Scientist: The surface our nanobody covers, on a putative two-component sensor histidine kinase from Rhodocyclales, spans two helices and their adjoining loops and is rich in arginine.

The target sequence is: MRILVIDDDVDGADALAALLTQSGHDVEVAYEGSQALGLSFAAEAAIVDLTMPAMDGFEVARRLRQAYGASLRLIAFSGHDDDVTKRRVKVDFDGYLRKPASLADIYKALQR

The starting nanobody is: EVQLVESGGGLVQAGGSLRLSCVASGIIVEDHKLAWYRQPPGNERDWVATIFEELTRYADSVKGRFTVSRDNAKNTLYLQMNSLEPEDTATYYCWDNRNDIWGQGTLVTVSS

A model of the two together, with the target as the first chain:
């Protein structure tokens, strides 16, 4: 699977990308939303941190939906769990991962 | 069996308006994340709008001109299209996120 990881935590993003690459996925990493939106990567899934400083993860998700359409599975990755966040995640994303997440949790979220 | 049936497409002059309908069966539209997509001639299917509960989202190209809504009593999703432009010419599809089910589409042609 072609997976885009979008997270401003460089060490965390690189560690996740390495784990997914070892599992046989093609992975690109972006450390901010503008970088992610500028990539020529035909992603099938994106794991998006909701709390990036320059562009929030909800706006990144909306722009990725606009660019990729229904073919992209969007997964929110966040430490937040309040009801407002959960409803916004449902409209903008296809799945949700709470930080920290196990590899099993990530694979489950990547499945439809 | 889940089915989505679009209607309301047709030929319209630039600057005009149309309302598309998507009648659902086998789901309750109130409980589902639903979306409109469009496929311009010779192009891929592009995201137009999403609705989930009271929340709506729009592609930049249609924001301010198109409104997604639903009538729960009729189990129907709507797309009100105002200030139509020739670039809006496409086959319009409704989509149910949960079941990954598409309608058959309705053709909108906007003449200049």
């Amino acid at each position: 699977m072609r997976i885009l990881v979008i997270d401003d935590d460089v060490d965390g993003a690189d560690a996740l990308a390495a784990l997914l690459t070892q599992s046989g996925h093609d992975v690109e990493v972006a450390y901010e939303g503008s970088q992610a939106l500028g990539l020529s990567f035909a992603a099938e899934a994106a794991i998006v941190d909701l709390t990036m400083p320059a562009m929030d993860g909800f706006e990144v998700a909306r722009r990725l939906r606009q660019a990729y359409g229904a073919s992209l599975r969007l997964i929110a990755f966040s430490g937040h769990d309040d009801d407002v966040t959960k409803r916004r995640v449902k409209v903008d994303f296809d799945g949700y991962l709470r930080k920290p997440a196990s590899l099993a949790d990530i694979y489950k979220a990547l499945q439809r | 069996e889940v089915q989505l049936v679009e209607s309301g497409g047709g030929l319209v002059q630039a600057g005009g308006s149309l309302r598309l309908s998507c009648v659902a069966s086998g789901i309750i539209v109130e409980d589902h994340k639903l979306a409109w997509y469009r496929q311009p001639p010779g192009n891929e299917r592009d995201w137009v709008a999403t609705i989930f509960e009271e929340l709506t989202r729009y592609a930049d190209s249609v924001k301010g001109r198109f409104t997604v809504s639903r009538d729960n009593a009729k189990n129907t999703l709507y797309l009100q299209m105002n200030s139509l432009e020739p670039e809006d010419t496409a086959t319009y599809y409704c989509w149910d996120n949960r079941n990954d089910i598409w309608g058959q589409g309705t053709l909108v042609t906007v003449s200049s």

How do they meet?

Colleague: The structures and binding effects are all computed, not measured, and may be mistaken. Numbering runs sequentially along each chain, with no antibody scheme.

The binder's framework residues Trp47 and Asp60 meet the target helix bearing Arg62 and Gln66, while its Tyr37 and Trp102 rest on the target loop at Ala70. CDR2 covers the other helix around target Arg87, Lys90 and Val91, CDR1 supplies Lys33 nearby, and CDR3 reaches target Arg112. Each mutant is built on and compared with the best design so far, the incumbent.

Scientist: What does Phe52→Glu + Leu55→Trp do in CDR2?

Colleague: It is predicted to diminish binding greatly. Binder Phe52 and Leu55 both lie against target Val91, and against Lys90 and Arg87 respectively. The mutant has no reliable placement, so I can only infer that charge or extra bulk disrupts this nonpolar cover.

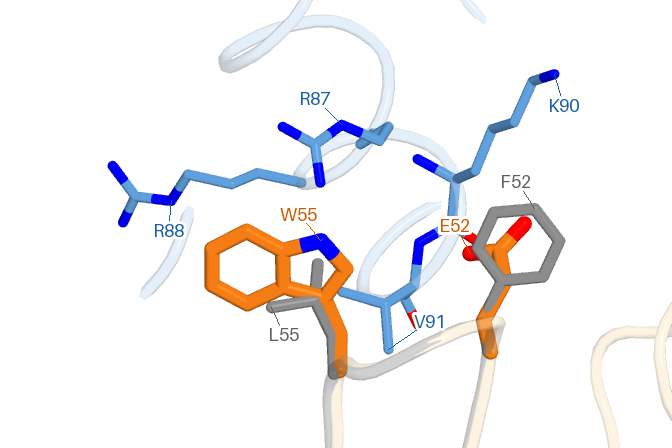
Phe52→Glu + Leu55→Trp is overlaid on the incumbent's pose, with old side chains gray, new ones orange, and target Arg87, Arg88, Lys90 and Val91 blue. Here and below, any dashes link polar atoms that lie close in one sampled model; the text goes by what most predictions agree on, which may be fewer bonds.

Scientist: And Lys33→Trp + Arg57→Trp + Ala59→His, across CDR1 and CDR2?

Colleague: That is expected to reduce affinity sharply. Binder Lys33 hydrogen-bonds to the backbone of target Lys90 and Phe93 and pairs with Asp94. The binder's Arg57 pairs with target Asp92, and its Ala59 rests on target Gln66. Tryptophan can form neither salt bridge, which may matter, though the new contacts are uncertain.

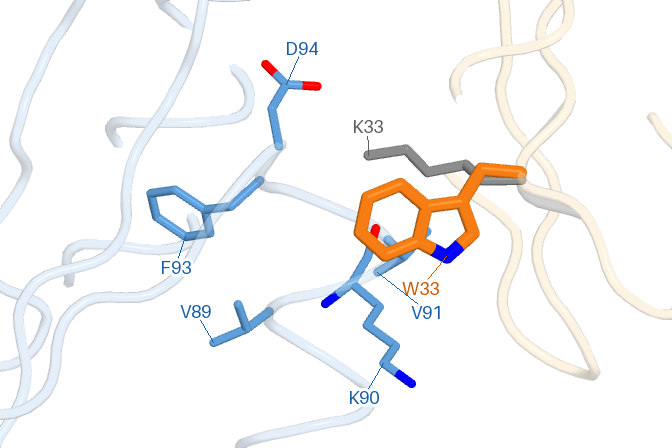
Lys33→Trp is set on the incumbent's pose near target Lys90, Phe93 and Asp94.

Scientist: How about Ala59→Asn + Arg98→Gln?

Colleague: This pair is predicted to diminish binding. Asparagine lies against target Gln66 just as alanine does, and binder position 98, in CDR3, has no lasting contact either way. The contacts don't explain the loss.

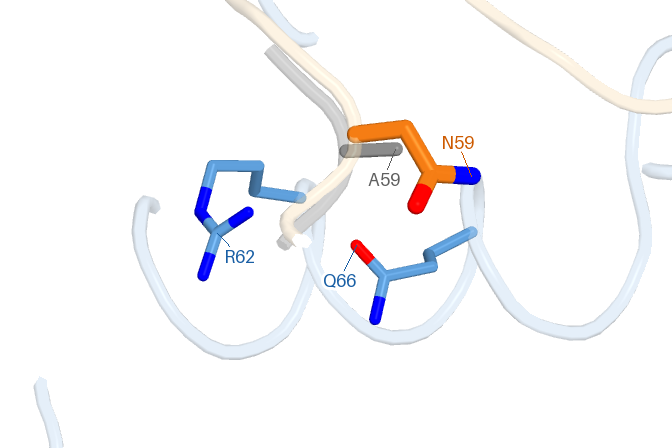
Ala59→Asn is shown beside target Arg62 and Gln66.

Scientist: What happens with Arg57→Glu + Arg98→Glu?

Colleague: Affinity is expected to stay about level, so the starting design remains the incumbent. Binder Arg57 pairs with target Asp92 but sits near positive Arg88. Glu57 instead pairs with target Arg62 but sits near negative Asp92, plausibly an even trade. The binder's Glu98 finds no regular partner, while its Trp95 gains contact with target Ala70.

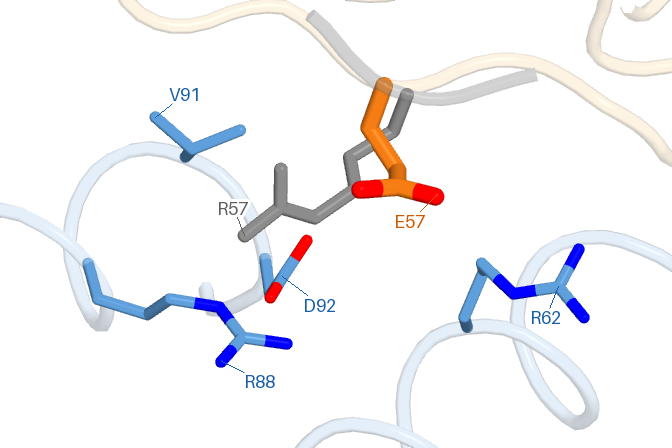
Arg57→Glu appears among target Arg62, Arg88, Val91 and Asp92.

Scientist: And Phe52→Asp + Arg57→Phe?

Colleague: Together they are predicted to diminish binding severely, and no dependable complex emerges. Aspartate offers little to replace the ring's packing against target Lys90 and Val91, and phenylalanine cannot keep the salt bridge to target Asp92. Either could be responsible.

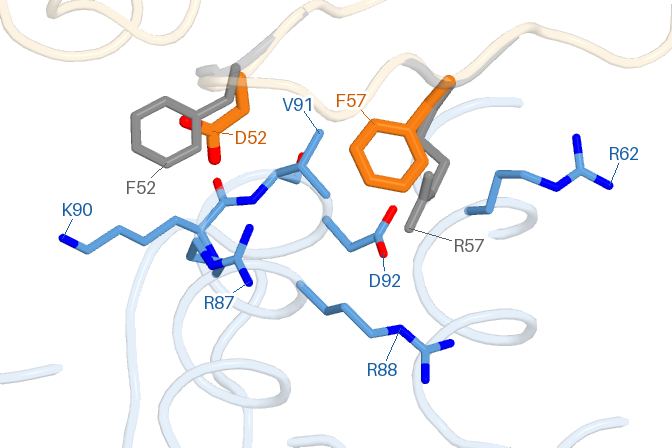
Phe52→Asp + Arg57→Phe is superimposed on the incumbent's pose by target Lys90, Val91 and Asp92.

Scientist: What about Phe52→Glu + Glu53→Gln + Asp96→Trp?

Colleague: These are expected to reduce affinity greatly, leaving the docking uncertain. In the incumbent, Glu53 only grazes target Arg87, and CDR3's Asp96 has no consistent contact. That makes the charge replacing Phe52 beside target Val91 a natural suspect, although it isn't isolated.

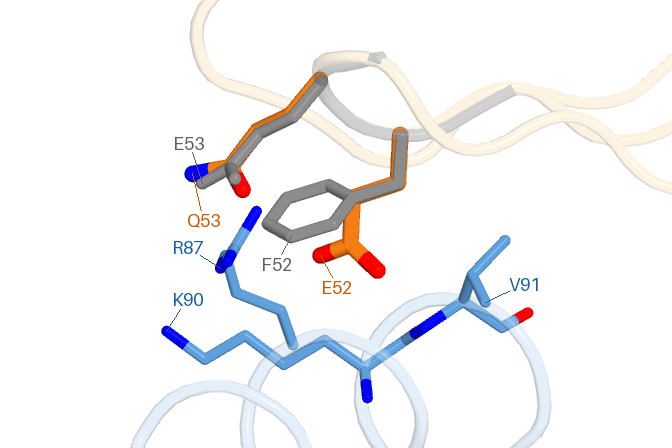
Phe52→Glu + Glu53→Gln is drawn on the incumbent's pose with target Arg87, Lys90 and Val91.

Scientist: How does Phe52→Gln + Glu54→Ile + Ala59→Tyr fare?

Colleague: It is predicted to diminish binding steeply. It removes the ring on target Val91, deletes the acid paired with target Arg87, and adds bulk where alanine meets target Gln66. Without a trustworthy structure, I can't apportion the damage.

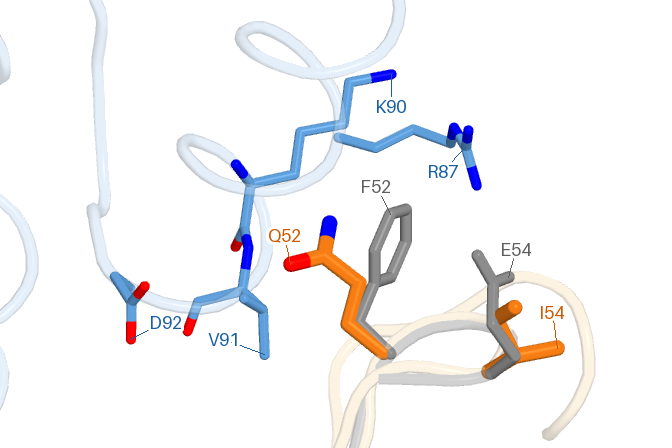
Phe52→Gln + Glu54→Ile is overlaid on the incumbent's pose near target Arg87, Lys90 and Val91.

Scientist: And Lys33→Glu + Thr50→Ser + Tyr58→Gln?

Colleague: A large reduction in affinity is expected, with no settled arrangement. In the incumbent's CDR2, Thr50 brushes target Val91 and the Tyr58 backbone hydrogen-bonds to target Arg62. The charge reversal looks more disruptive, since glutamate cannot donate lysine's hydrogen bonds to the target backbone and would face target Asp94.

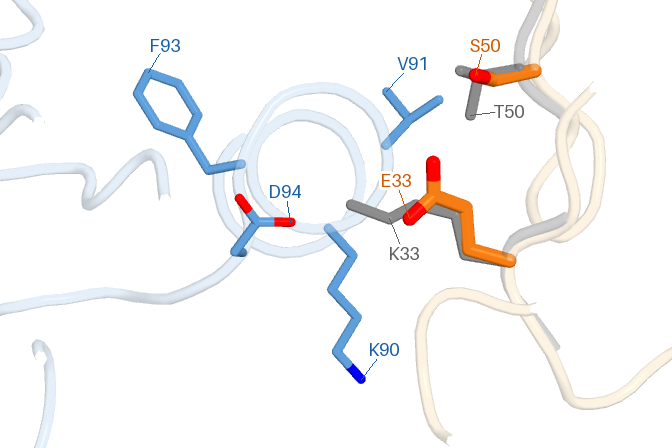
Lys33→Glu + Thr50→Ser is placed on the incumbent's pose beside target Lys90, Val91, Phe93 and Asp94.

Scientist: What comes of Ala59→Gly + Asn99→Leu + Asp100→Tyr?

Colleague: This mutant is predicted to diminish binding. In CDR3, Tyr100 still lies against target Arg112 and adds a hydrogen bond to target Arg73, but aspartate's salt bridge to Arg112 goes. Binder Gly59 scarcely reaches target Gln66, and binder Asp60 loses a hydrogen bond to it. These losses may outweigh the gains, which include binder Trp95 meeting target Ala70. Position 99 stays unengaged.

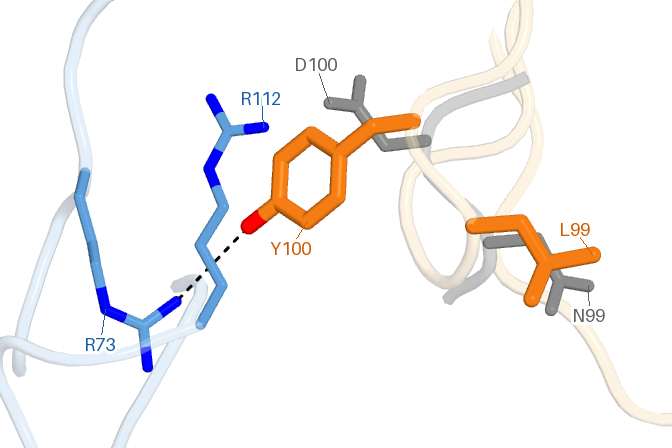
Asn99→Leu + Asp100→Tyr is shown with target Arg73 and Arg112.

Scientist: What about Phe52→Val + Arg98→Asp?

Colleague: It is predicted to boost binding and becomes the incumbent. Valine keeps the packing against target Lys90 and Val91 with less bulk. Binder Glu53 gains a salt bridge to target Lys90 and binder Trp95 meets target Ala70, though binder Tyr58 loses its backbone bond to target Arg62. Perhaps valine makes room for the new charge pair. Asp98 has no stable contact, but its charge may suit this basic surface, so neither substitution gets sole credit.

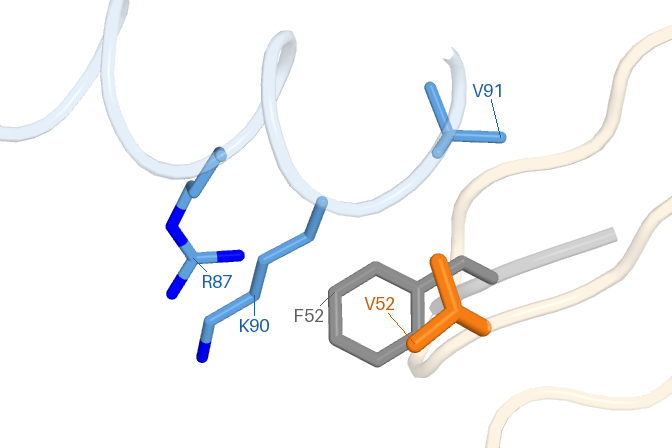
Phe52→Val appears beside target Arg87, Lys90 and Val91.

Scientist: And Glu54→Asp + Asn97→Asp?

Colleague: That is expected to enhance affinity, and both are carried forward. The shorter Asp54 retains the salt bridge to target Arg87. In CDR3, Asn97's hydrogen bond to target Asp94 gives way to a salt bridge and a backbone hydrogen bond from Asp97 to target Arg112. Those plausibly outweigh the repulsion from nearby Asp94, though Asp54 may contribute too.

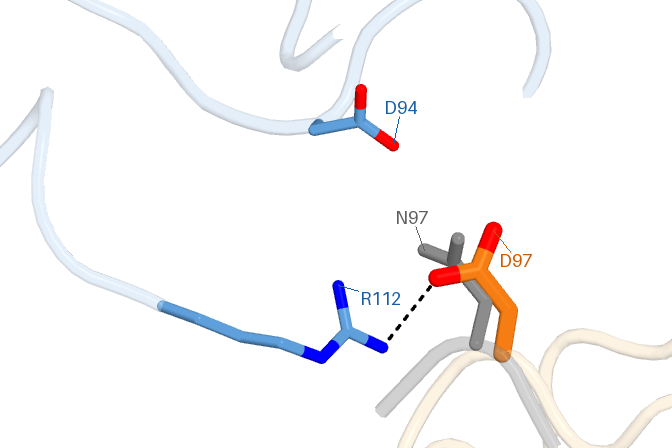
Asn97→Asp is shown with target Asp94 and Arg112.

Scientist: What does Leu55→Phe + Tyr58→Leu do?

Colleague: It is expected to reduce affinity. Phe55 keeps leucine's contacts with target Arg87 and Val91 and adds Arg88, but binder Lys33 no longer lies against Val91. Leu58 also gives up tyrosine's faint contact with target Arg62 and Gln66. The larger ring may reach more surface while disturbing the surrounding fit.

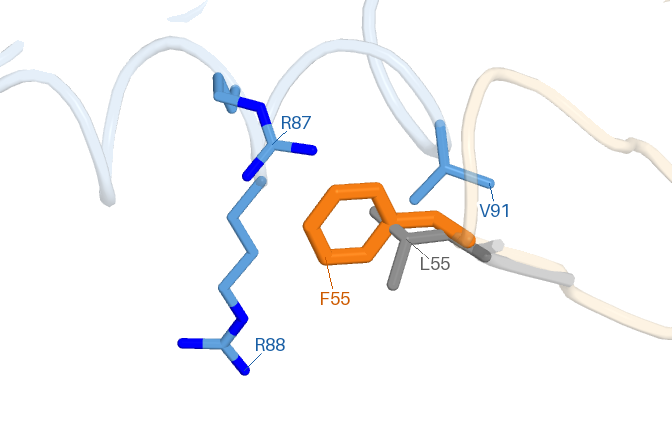
Leu55→Phe is drawn among target Arg87, Arg88 and Val91.

Scientist: How about Lys33→Asp + Thr56→Ser + Asp97→Lys?

Colleague: The three are predicted to diminish binding greatly. Asp33 only skims target Lys90, and Ser56 loses a light touch on target Val91. Binder Lys97 takes over the bonds to the backbone of target Lys90 and Phe93, but abandons target Arg112. The binder also loses Glu53's bridge to Lys90 and some of its hold on target Gln66. Supplying the lysine from another loop apparently doesn't compensate.

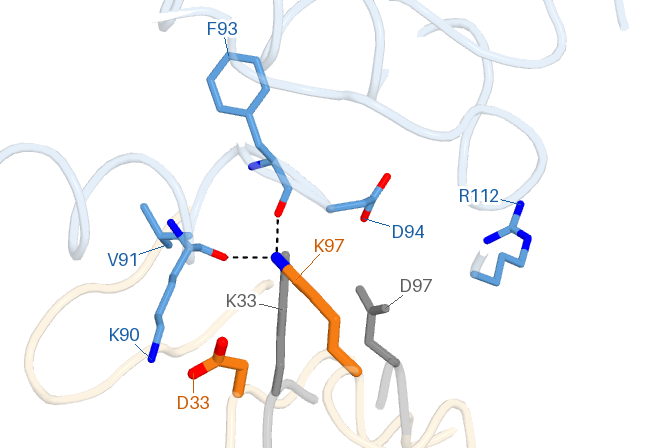
Lys33→Asp + Asp97→Lys appears with target Lys90, Phe93, Asp94 and Arg112.

Scientist: And Val52→Trp + Asp98→Tyr?

Colleague: A steep reduction in affinity is expected, and the mutant cannot be placed with confidence. Tryptophan may be too large for valine's spot against target Lys90 and Val91, while tyrosine removes an acid at the fringe of target Arg112.

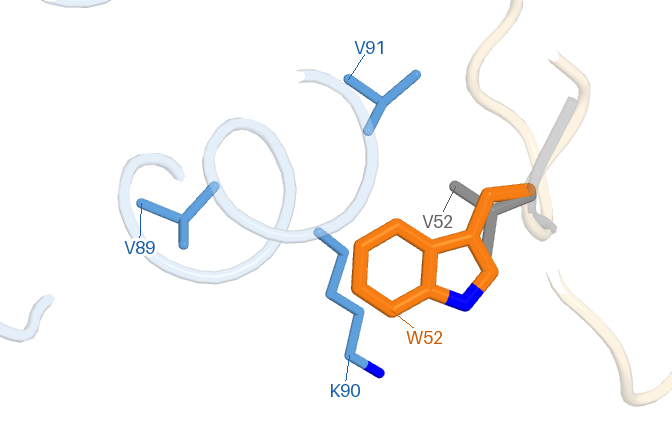
Val52→Trp is laid over the incumbent's pose near target Val89, Lys90 and Val91.

Scientist: What follows from Leu55→Asp + Asp100→Leu?

Colleague: They are predicted to diminish binding sharply. Leu55 covers target Arg87 and Val91, and binder Asp100 lies against target Arg112. No clear new geometry emerges, but I infer that an acid is a poor replacement for nonpolar packing even beside an arginine. Losing the charge near Arg112 may also hurt.

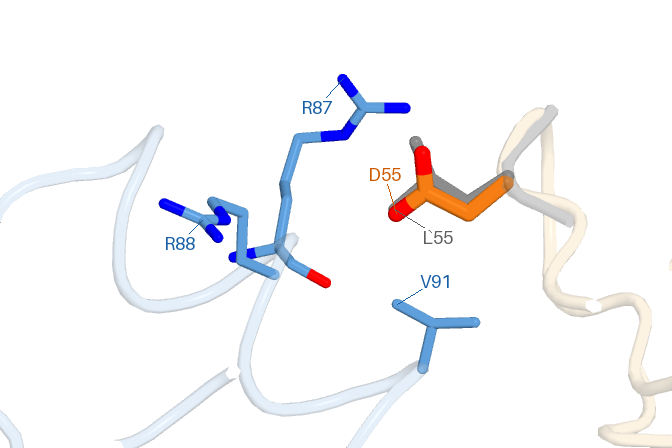
Leu55→Asp is set on the incumbent's pose beside target Arg87, Arg88 and Val91.

Scientist: And Leu55→Met + Thr56→Ser + Arg57→Ser?

Colleague: This combination is expected to enhance affinity, making it the incumbent. Flexible, nonpolar Met55 preserves the packing against target Arg87 and Val91, and Ser56 grazes Val91 as threonine does. Ser57 gives up arginine's packing and salt bridge but hydrogen-bonds to the same partner, target Asp92. Removing a positive charge near target Arg88 may help, though the three effects aren't separated.

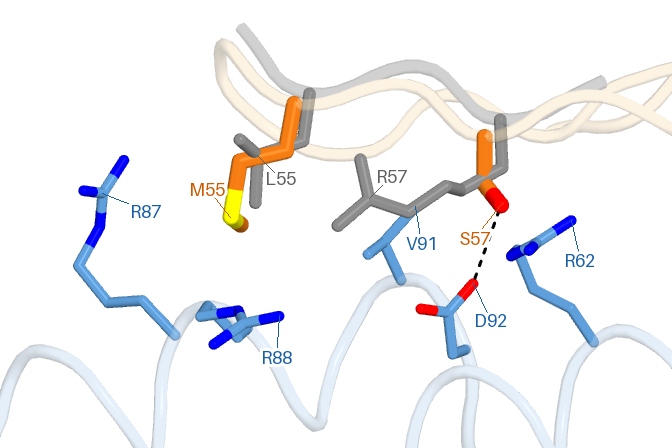
Leu55→Met + Arg57→Ser is shown with target Arg87, Arg88, Val91 and Asp92.

Scientist: What about Lys33→Thr + Ala59→Asp + Asp97→Glu?

Colleague: It is predicted to diminish binding severely, with no credible placement. Threonine is probably too short to reach the backbone of target Lys90 and Phe93. Aspartate brings charge to alanine's spot on target Gln66, and the longer glutamate may alter the pairing with target Arg112.

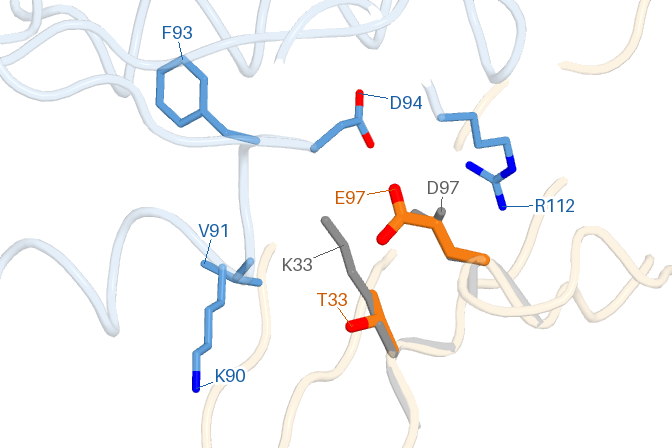
Lys33→Thr + Asp97→Glu is overlaid on the incumbent's pose near target Lys90, Phe93, Asp94 and Arg112.

Scientist: Which design comes out best overall?

Colleague: The one carrying Phe52→Val + Glu54→Asp + Leu55→Met + Thr56→Ser + Arg57→Ser + Asn97→Asp + Arg98→Asp. This set is predicted to boost binding greatly over the start, with a confidently modelled interface.

Its sequence is: EVQLVESGGGLVQAGGSLRLSCVASGIIVEDHKLAWYRQPPGNERDWVATIVEDMSSYADSVKGRFTVSRDNAKNTLYLQMNSLEPEDTATYYCWDDDNDIWGQGTLVTVSS

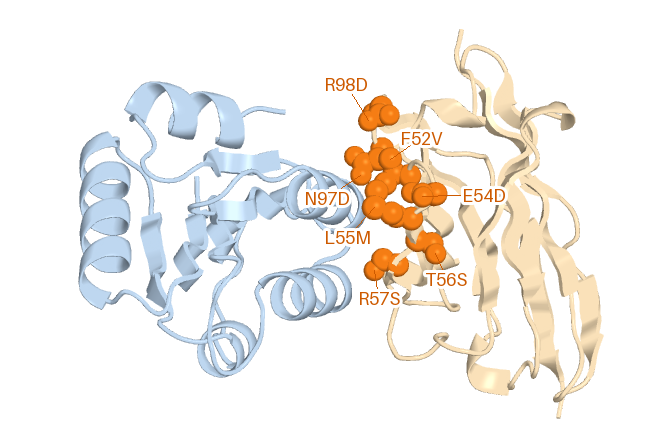
The whole final complex shows the target in pale blue and the binder in pale orange, with side chains that differ from the start as orange spheres.

Scientist: So what does this target want from a binder?

Colleague: The predictions favor a modestly sized nonpolar cover over target Val91, bordered by acids. On the binder, that means valine at 52 and methionine or leucine at 55, with Glu53 and Asp54 facing target Arg87, Glu53 also reaching target Lys90, and Asp97 paired with target Arg112. A small, neutral Ser57 serves for target Asp92.

They also favor keeping binder Lys33 for its bonds to the target backbone, and binder Ala59 against target Gln66. The framework's Tyr37, Trp47, Asp60 and Trp102 carry much of the remaining interface, though no mutant varies them.

As for what to avoid, every mutant replacing binder Lys33, Ala59 or Asp100 is expected to reduce affinity. So is every one with a polar side chain or tryptophan at 52, an aromatic residue or aspartate at 55, or an aromatic residue at 57. Because the substitutions always come in groups, these preferences for single positions remain inferences.